The target is the regulatory protein RecX from Thermotogota: MNDAIKAIDDYARILFRYRIRTEWETRERCAEKGFDSESIEALIERLKERGLLDDDRFLRMYLYEGLTLKKKGIYVLREELSRLGIARDQIMEAWRALSKREDIPALLAQWASKEKSFDPNRWKTKMLKRGFESEDIGQALEVLEDRD

The starting design is a 93-residue minibinder: MSPEEEAQRILEEIRNLKGDDEETYNAKLSAIFERVLSKLSPEQQEEIQEAYKASGSGSPLQFVHFFYLFADEESLAALSEPLKALEEAAYRR

The site is mostly helical and rich in arginine. Target residues Phe16, Ile20, Leu52 and Met61 offer nonpolar surface among Arg17, Arg19, Arg50, Arg57 and Arg60. The binder meets it mainly with helix 4, which includes Leu61, His65, Tyr68 and Leu69, and helix 5, which includes Leu76, Glu87, Glu88 and Tyr91. However plausible they look, all structures and binding effects here are computed, not measured. Each round makes a change in the parent, the best design so far.

Round 1 is His65Gln, in helix 4. The histidine donates a hydrogen bond to the backbone of target Phe16 and lies against Phe16, Arg19 and Ile20. Predicted binding is reduced, and the parent keeps His65. Of those contacts, glutamine retains only the one with Ile20, and several others shift elsewhere. The flat ring probably combines packing and hydrogen bonding in a way that a flexible amide does not reproduce.

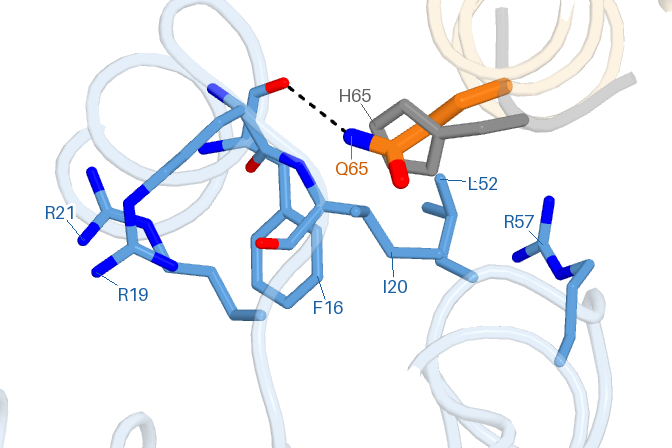
His65Gln near target Phe16, Arg19 and Ile20, with the old side chain gray, the new one orange and target residues blue. Each close-up shows one of several predicted models, with close polar atoms joined by dashes; the description keeps to bonds found in a majority of the models.

Round 2 is Tyr68Ser, further along helix 4. The tyrosine rests on target Gly51, Leu52 and Arg57, while its backbone hydrogen-bonds to Arg50. The change is strongly disfavored by the calculation and is dropped. The variant cannot be placed reliably on the target, so its contacts are unknown. Serine is likely too short to cover the surface that the ring occupied.

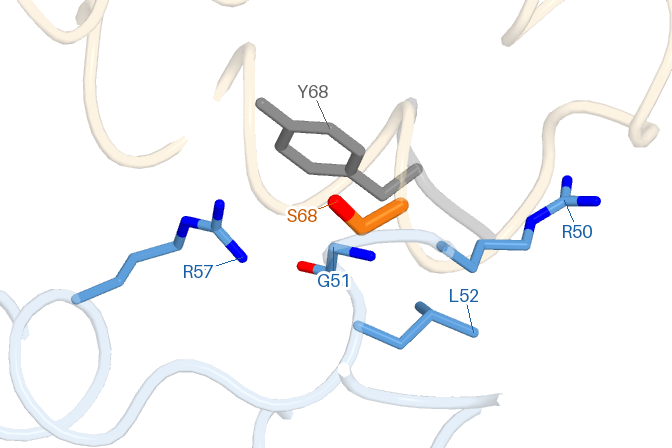
Tyr68Ser laid onto the parent's pose, beside target Arg50, Gly51, Leu52 and Arg57.

Round 3, Tyr68Arg, replaces the same ring over target Gly51, Leu52 and Arg57. This change is expected to enhance affinity, and the variant becomes the parent. Arginine preserves the backbone bond to Arg50, still covers Gly51 and Leu52, and adds a hydrogen bond to the Gly51 backbone. Its long stem seems to supply the reach that serine lacks, with a polar tip suited to an exposed loop. The gain comes despite the like charge of target Arg57 nearby and the loss of some other contacts, including the bond from binder Ser57 to target Glu65.

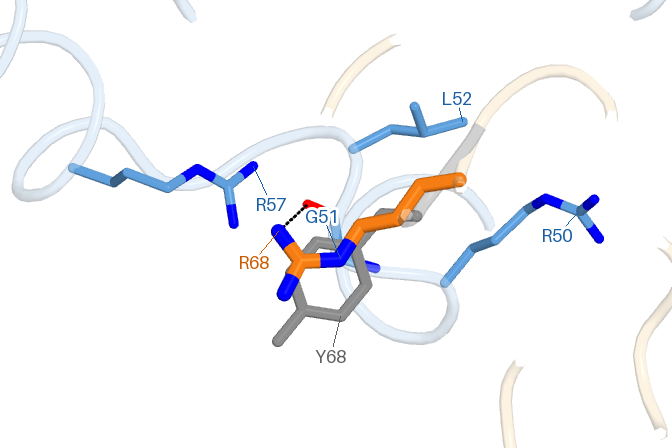
Tyr68Arg with target Arg50, Gly51, Leu52 and Arg57.

Round 4 makes Leu61Phe in helix 4, where the parent's leucine touches target Met61. Predicted binding is improved, so Phe61 is carried forward. The ring also sits against Met61, and its broader face may fit the polarizable methionine side chain better. Meanwhile, binder Tyr91 trades its Met61 contacts for a hydrogen bond to target Arg60, so the effect may not be wholly local.

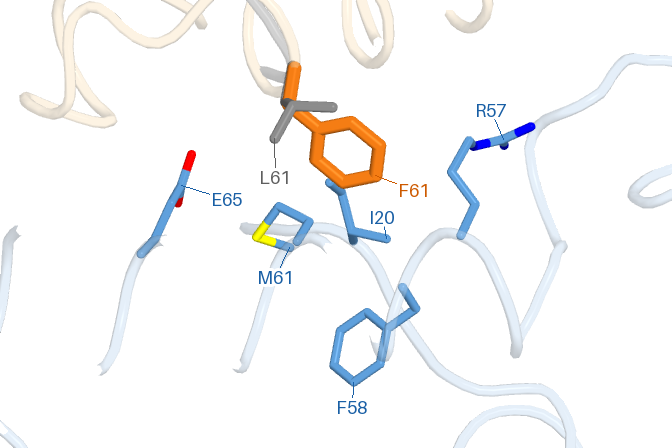
Leu61Phe among target Ile20, Arg57, Phe58, Met61 and Glu65.

Round 5 tries Lys39Leu in helix 2, at a lysine with no lasting target contact. Predicted binding is essentially unchanged, and the parent stands. Leucine makes no steady contact either, which may be why removing the charge matters so little.

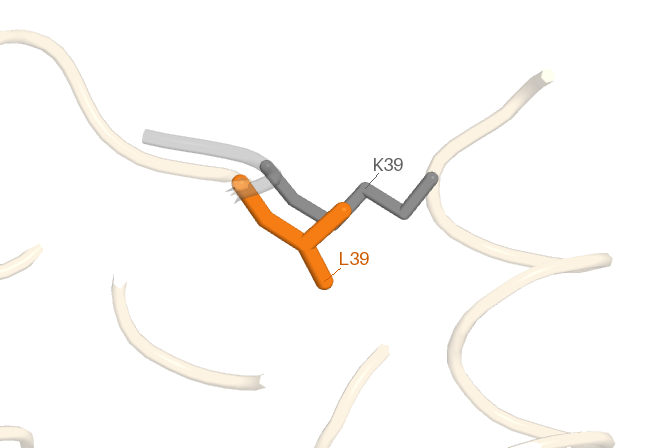
Lys39Leu, with no target residue close enough to draw.

Round 6 is Val36Ala, at another helix 2 residue that does not engage the target. The change is predicted to be harmless but brings no gain, and it is not kept. Alanine also stays off the interface. The hydrogen bond from binder Tyr91 to target Arg60 disappears, suggesting that it contributes little.

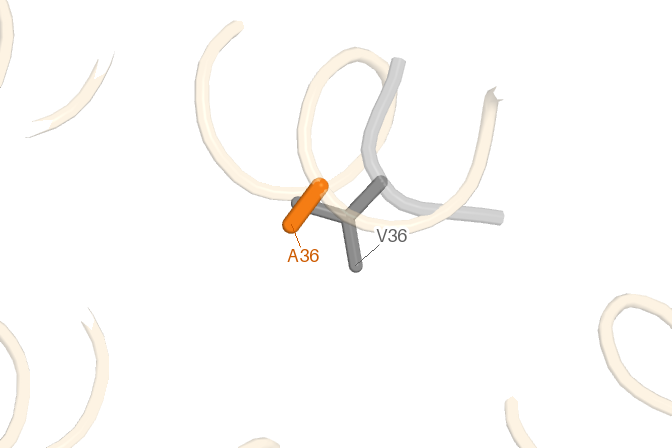
Val36Ala, with no target residue in drawing range.

Round 7 returns to helix 4 with Phe66Met. The phenylalanine leans on target Arg17. The calculation has no clear preference, so Phe66 stays. Methionine only grazes Phe16, Arg17 and Tyr18, but binder Glu50 gains a salt bridge to Arg17 and binder Ala51 settles against it. These additions may offset the loss of the ring.

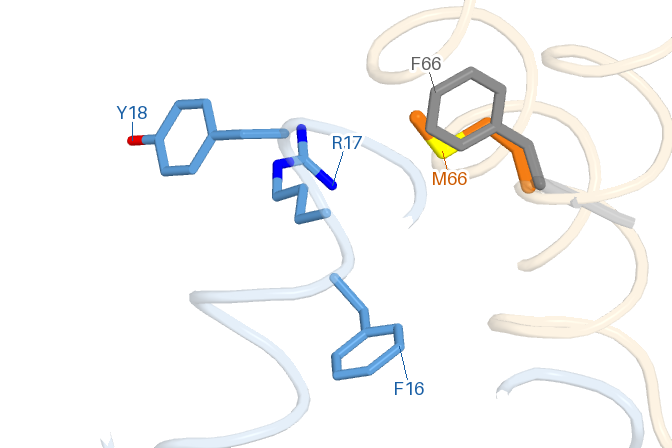
Phe66Met beside target Phe16, Arg17 and Tyr18.

Round 8, Phe70Asp, replaces another helix 4 ring lying against target Arg17. Predicted binding is about the same, and the change is set aside. Aspartate forms salt bridges with target Arg13 and Arg17. Charge pairing apparently substitutes for aromatic packing without surpassing it, perhaps because the charged groups must give up water to pair.

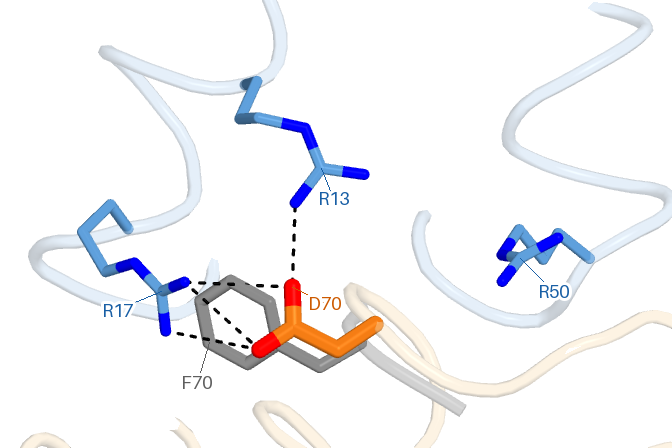
Phe70Asp with target Arg13, Arg17 and Arg50.

Round 9 is Pro3Asn, near the start of helix 1, where proline has no stable contact with the target. The change is predicted to be helpful, and Asn3 enters the parent. Asparagine does not reach the target either. Elsewhere, the backbone of binder Leu69 gains a hydrogen bond to target Arg13, and binder Tyr91 bonds to the backbone of target Met61. An indirect effect on the fold is possible, but the contacts at position 3 do not explain the result.

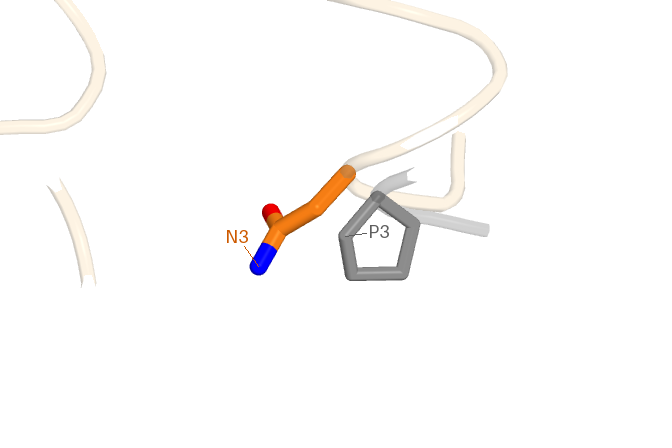
Pro3Asn, with no target residue near enough to show.

Round 10 places Ala54Glu in helix 3, at an alanine without a steady target partner. Affinity is expected to stay much as it is, and Ala54 remains. Glutamate reaches target Arg17 to form a salt bridge, while the bond from binder Leu69 to target Arg13 is lost. As in round 8, pairing an acid with Arg17 seems to offer little net benefit.

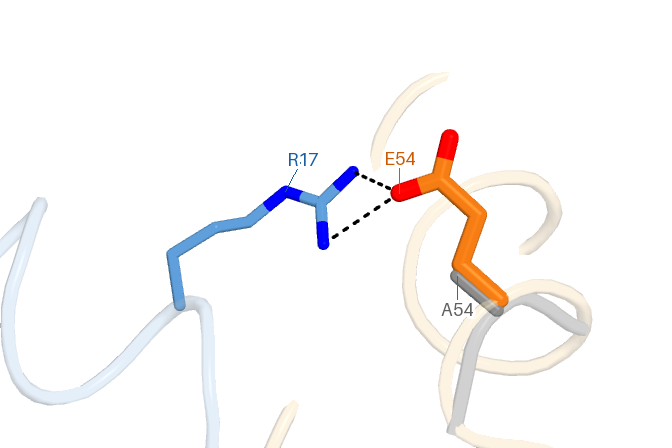
Ala54Glu and target Arg17.

Round 11 is Ser38Ala, in helix 2. The serine makes no persistent contact with the target. The change is predicted to be neutral and is not adopted. Alanine likewise finds no partner. Binder Leu69 again loses its bond to target Arg13, so that bond is unlikely to account for the gain in round 9.

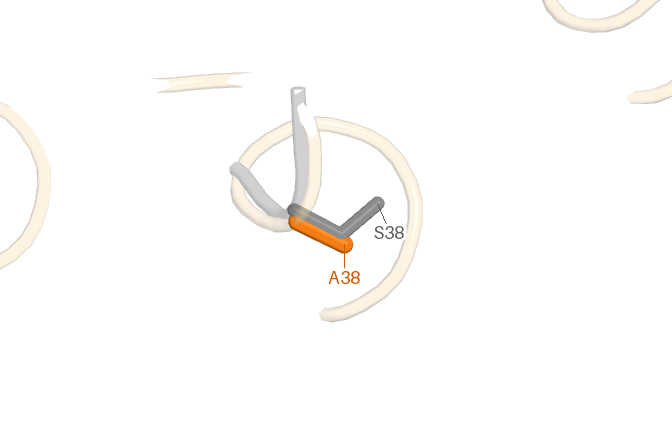
Ser38Ala, with no target residue close enough to appear.

Round 12 makes Ala71Gln in the loop between helices 4 and 5. The alanine's backbone hydrogen-bonds to target Arg50. Predicted binding is sharply reduced, and the parent keeps Ala71. Glutamine preserves that bond, but binder Phe70 leaves target Arg17, and binder Ala90 and Tyr91 lose their hydrogen bonds to target Tyr64 and Met61, respectively. Such scattered losses suggest that the larger side chain disturbs how the loop positions the two helices.

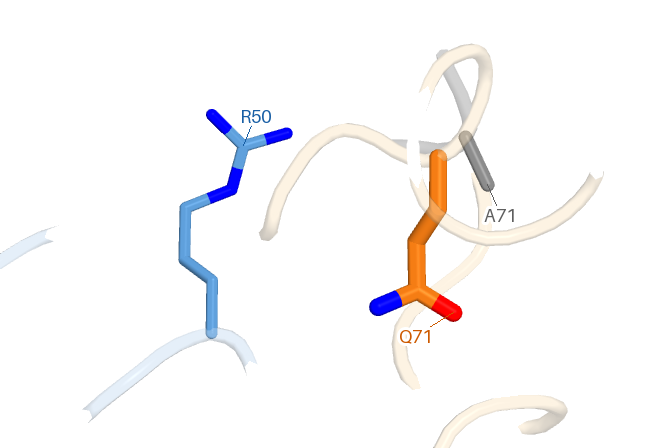
Ala71Gln next to target Arg50.

Round 13 repeats Val36Ala, now in the parent carrying Asn3. The helix 2 valine still has no regular target contact. Once more predicted binding is unchanged, and valine stays. Alanine remains away from the target, and only the apparently dispensable bond between binder Leu69 and target Arg13 is lost.

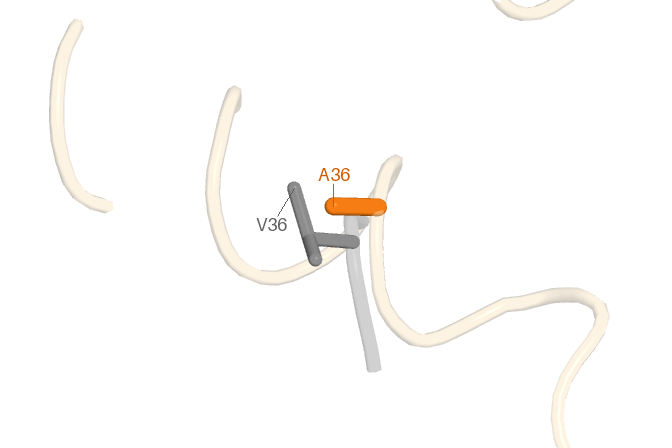
Val36Ala, again without a target residue near enough to draw.

Round 14 is Ala90Pro, near the end of helix 5, where the alanine's backbone hydrogen-bonds to target Tyr64. The change is expected to reduce affinity and is discarded. Proline touches Tyr64 without making that bond, and binder Tyr91 switches its hydrogen bond from the backbone of target Met61 to that of Arg60. Proline's constrained ring and missing amide hydrogen probably distort this turn of the helix.

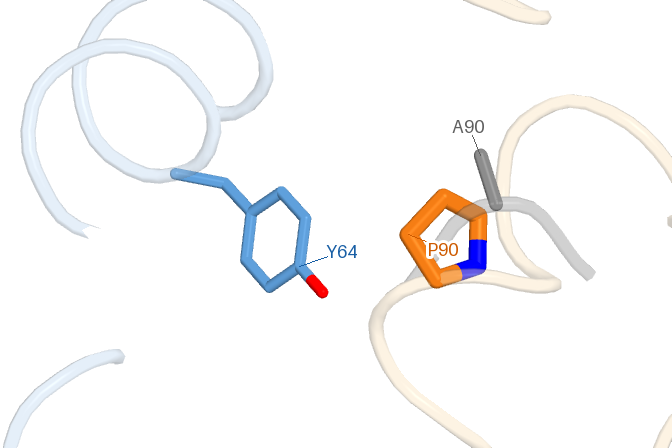
Ala90Pro beside target Tyr64.

Round 15 tries Leu76Phe, earlier in helix 5, at a leucine resting against target Arg50. The calculation disfavors it, and Leu76 is retained. Phenylalanine still meets Arg50, but binder Phe61 leaves target Glu65, and binder Ala90 and Tyr91 lose their bonds to target Tyr64 and Met61. New contacts with target Gly51 and Arg57 evidently do not compensate. The bulkier ring may shift how the binder sits across the site.

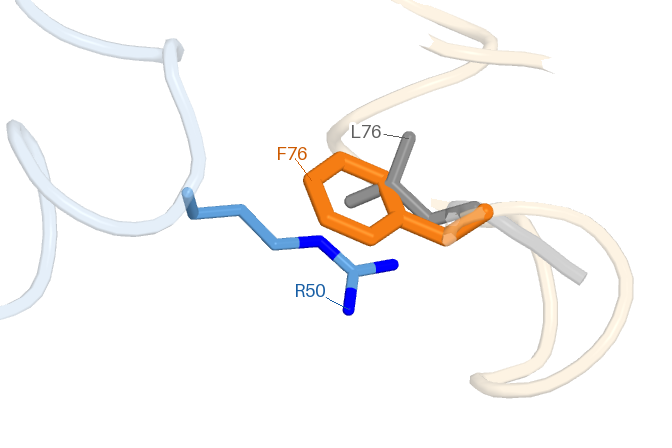
Leu76Phe with target Arg50.

The best design overall is the parent from round 9, which carries Pro3Asn, Leu61Phe and Tyr68Arg. Its predicted binding is greatly improved over the start, and its interface is modelled with confidence.

Its sequence is: MSNEEEAQRILEEIRNLKGDDEETYNAKLSAIFERVLSKLSPEQQEEIQEAYKASGSGSPFQFVHFFRLFADEESLAALSEPLKALEEAAYRR

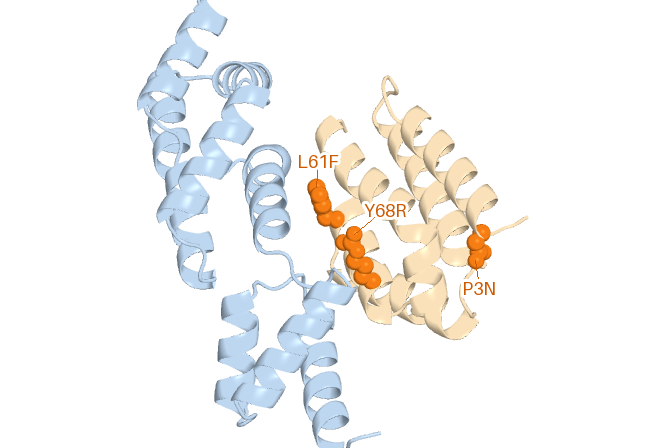
The whole final complex, with the target pale blue, the binder pale orange and the side chains changed by Pro3Asn, Leu61Phe and Tyr68Arg as orange spheres.

Against this target, the predictions favor large side chains along binder helix 4. Phenylalanine is preferred to leucine at position 61, where it finally lies against target Met61 and Glu65. Histidine is preferred to glutamine at 65, where it both covers target Phe16 and bonds to its backbone. Position 68 appears to need length to reach target Gly51 and Leu52, with arginine ahead of tyrosine and serine far behind, although the arginine's bond to Gly51 does not persist in the final model. Binder Leu69, never varied, touches target Arg13, Phe16, Arg17 and Leu52. Positions facing Arg17 are more tolerant, accepting methionine at 66 or aspartate at 70, but extra salt bridges there bring no predicted gain.

Beyond helix 4, the predictions favor a small residue at 71 and leucine at 76, both beside target Arg50, and alanine at 90, whose backbone bonds to target Tyr64. Binder Glu87 and Glu88 pair with target Arg57 and Arg60, and binder Tyr91 engages Arg60, Met61 and Tyr64, though no round tests these directly. Away from the interface, the helix 2 changes make little difference, while Asn3 is favored for reasons that remain unclear. The calculations argue against losing the ring at 65, cutting position 68 short, adding bulk at 71 or 76, and putting proline at 90.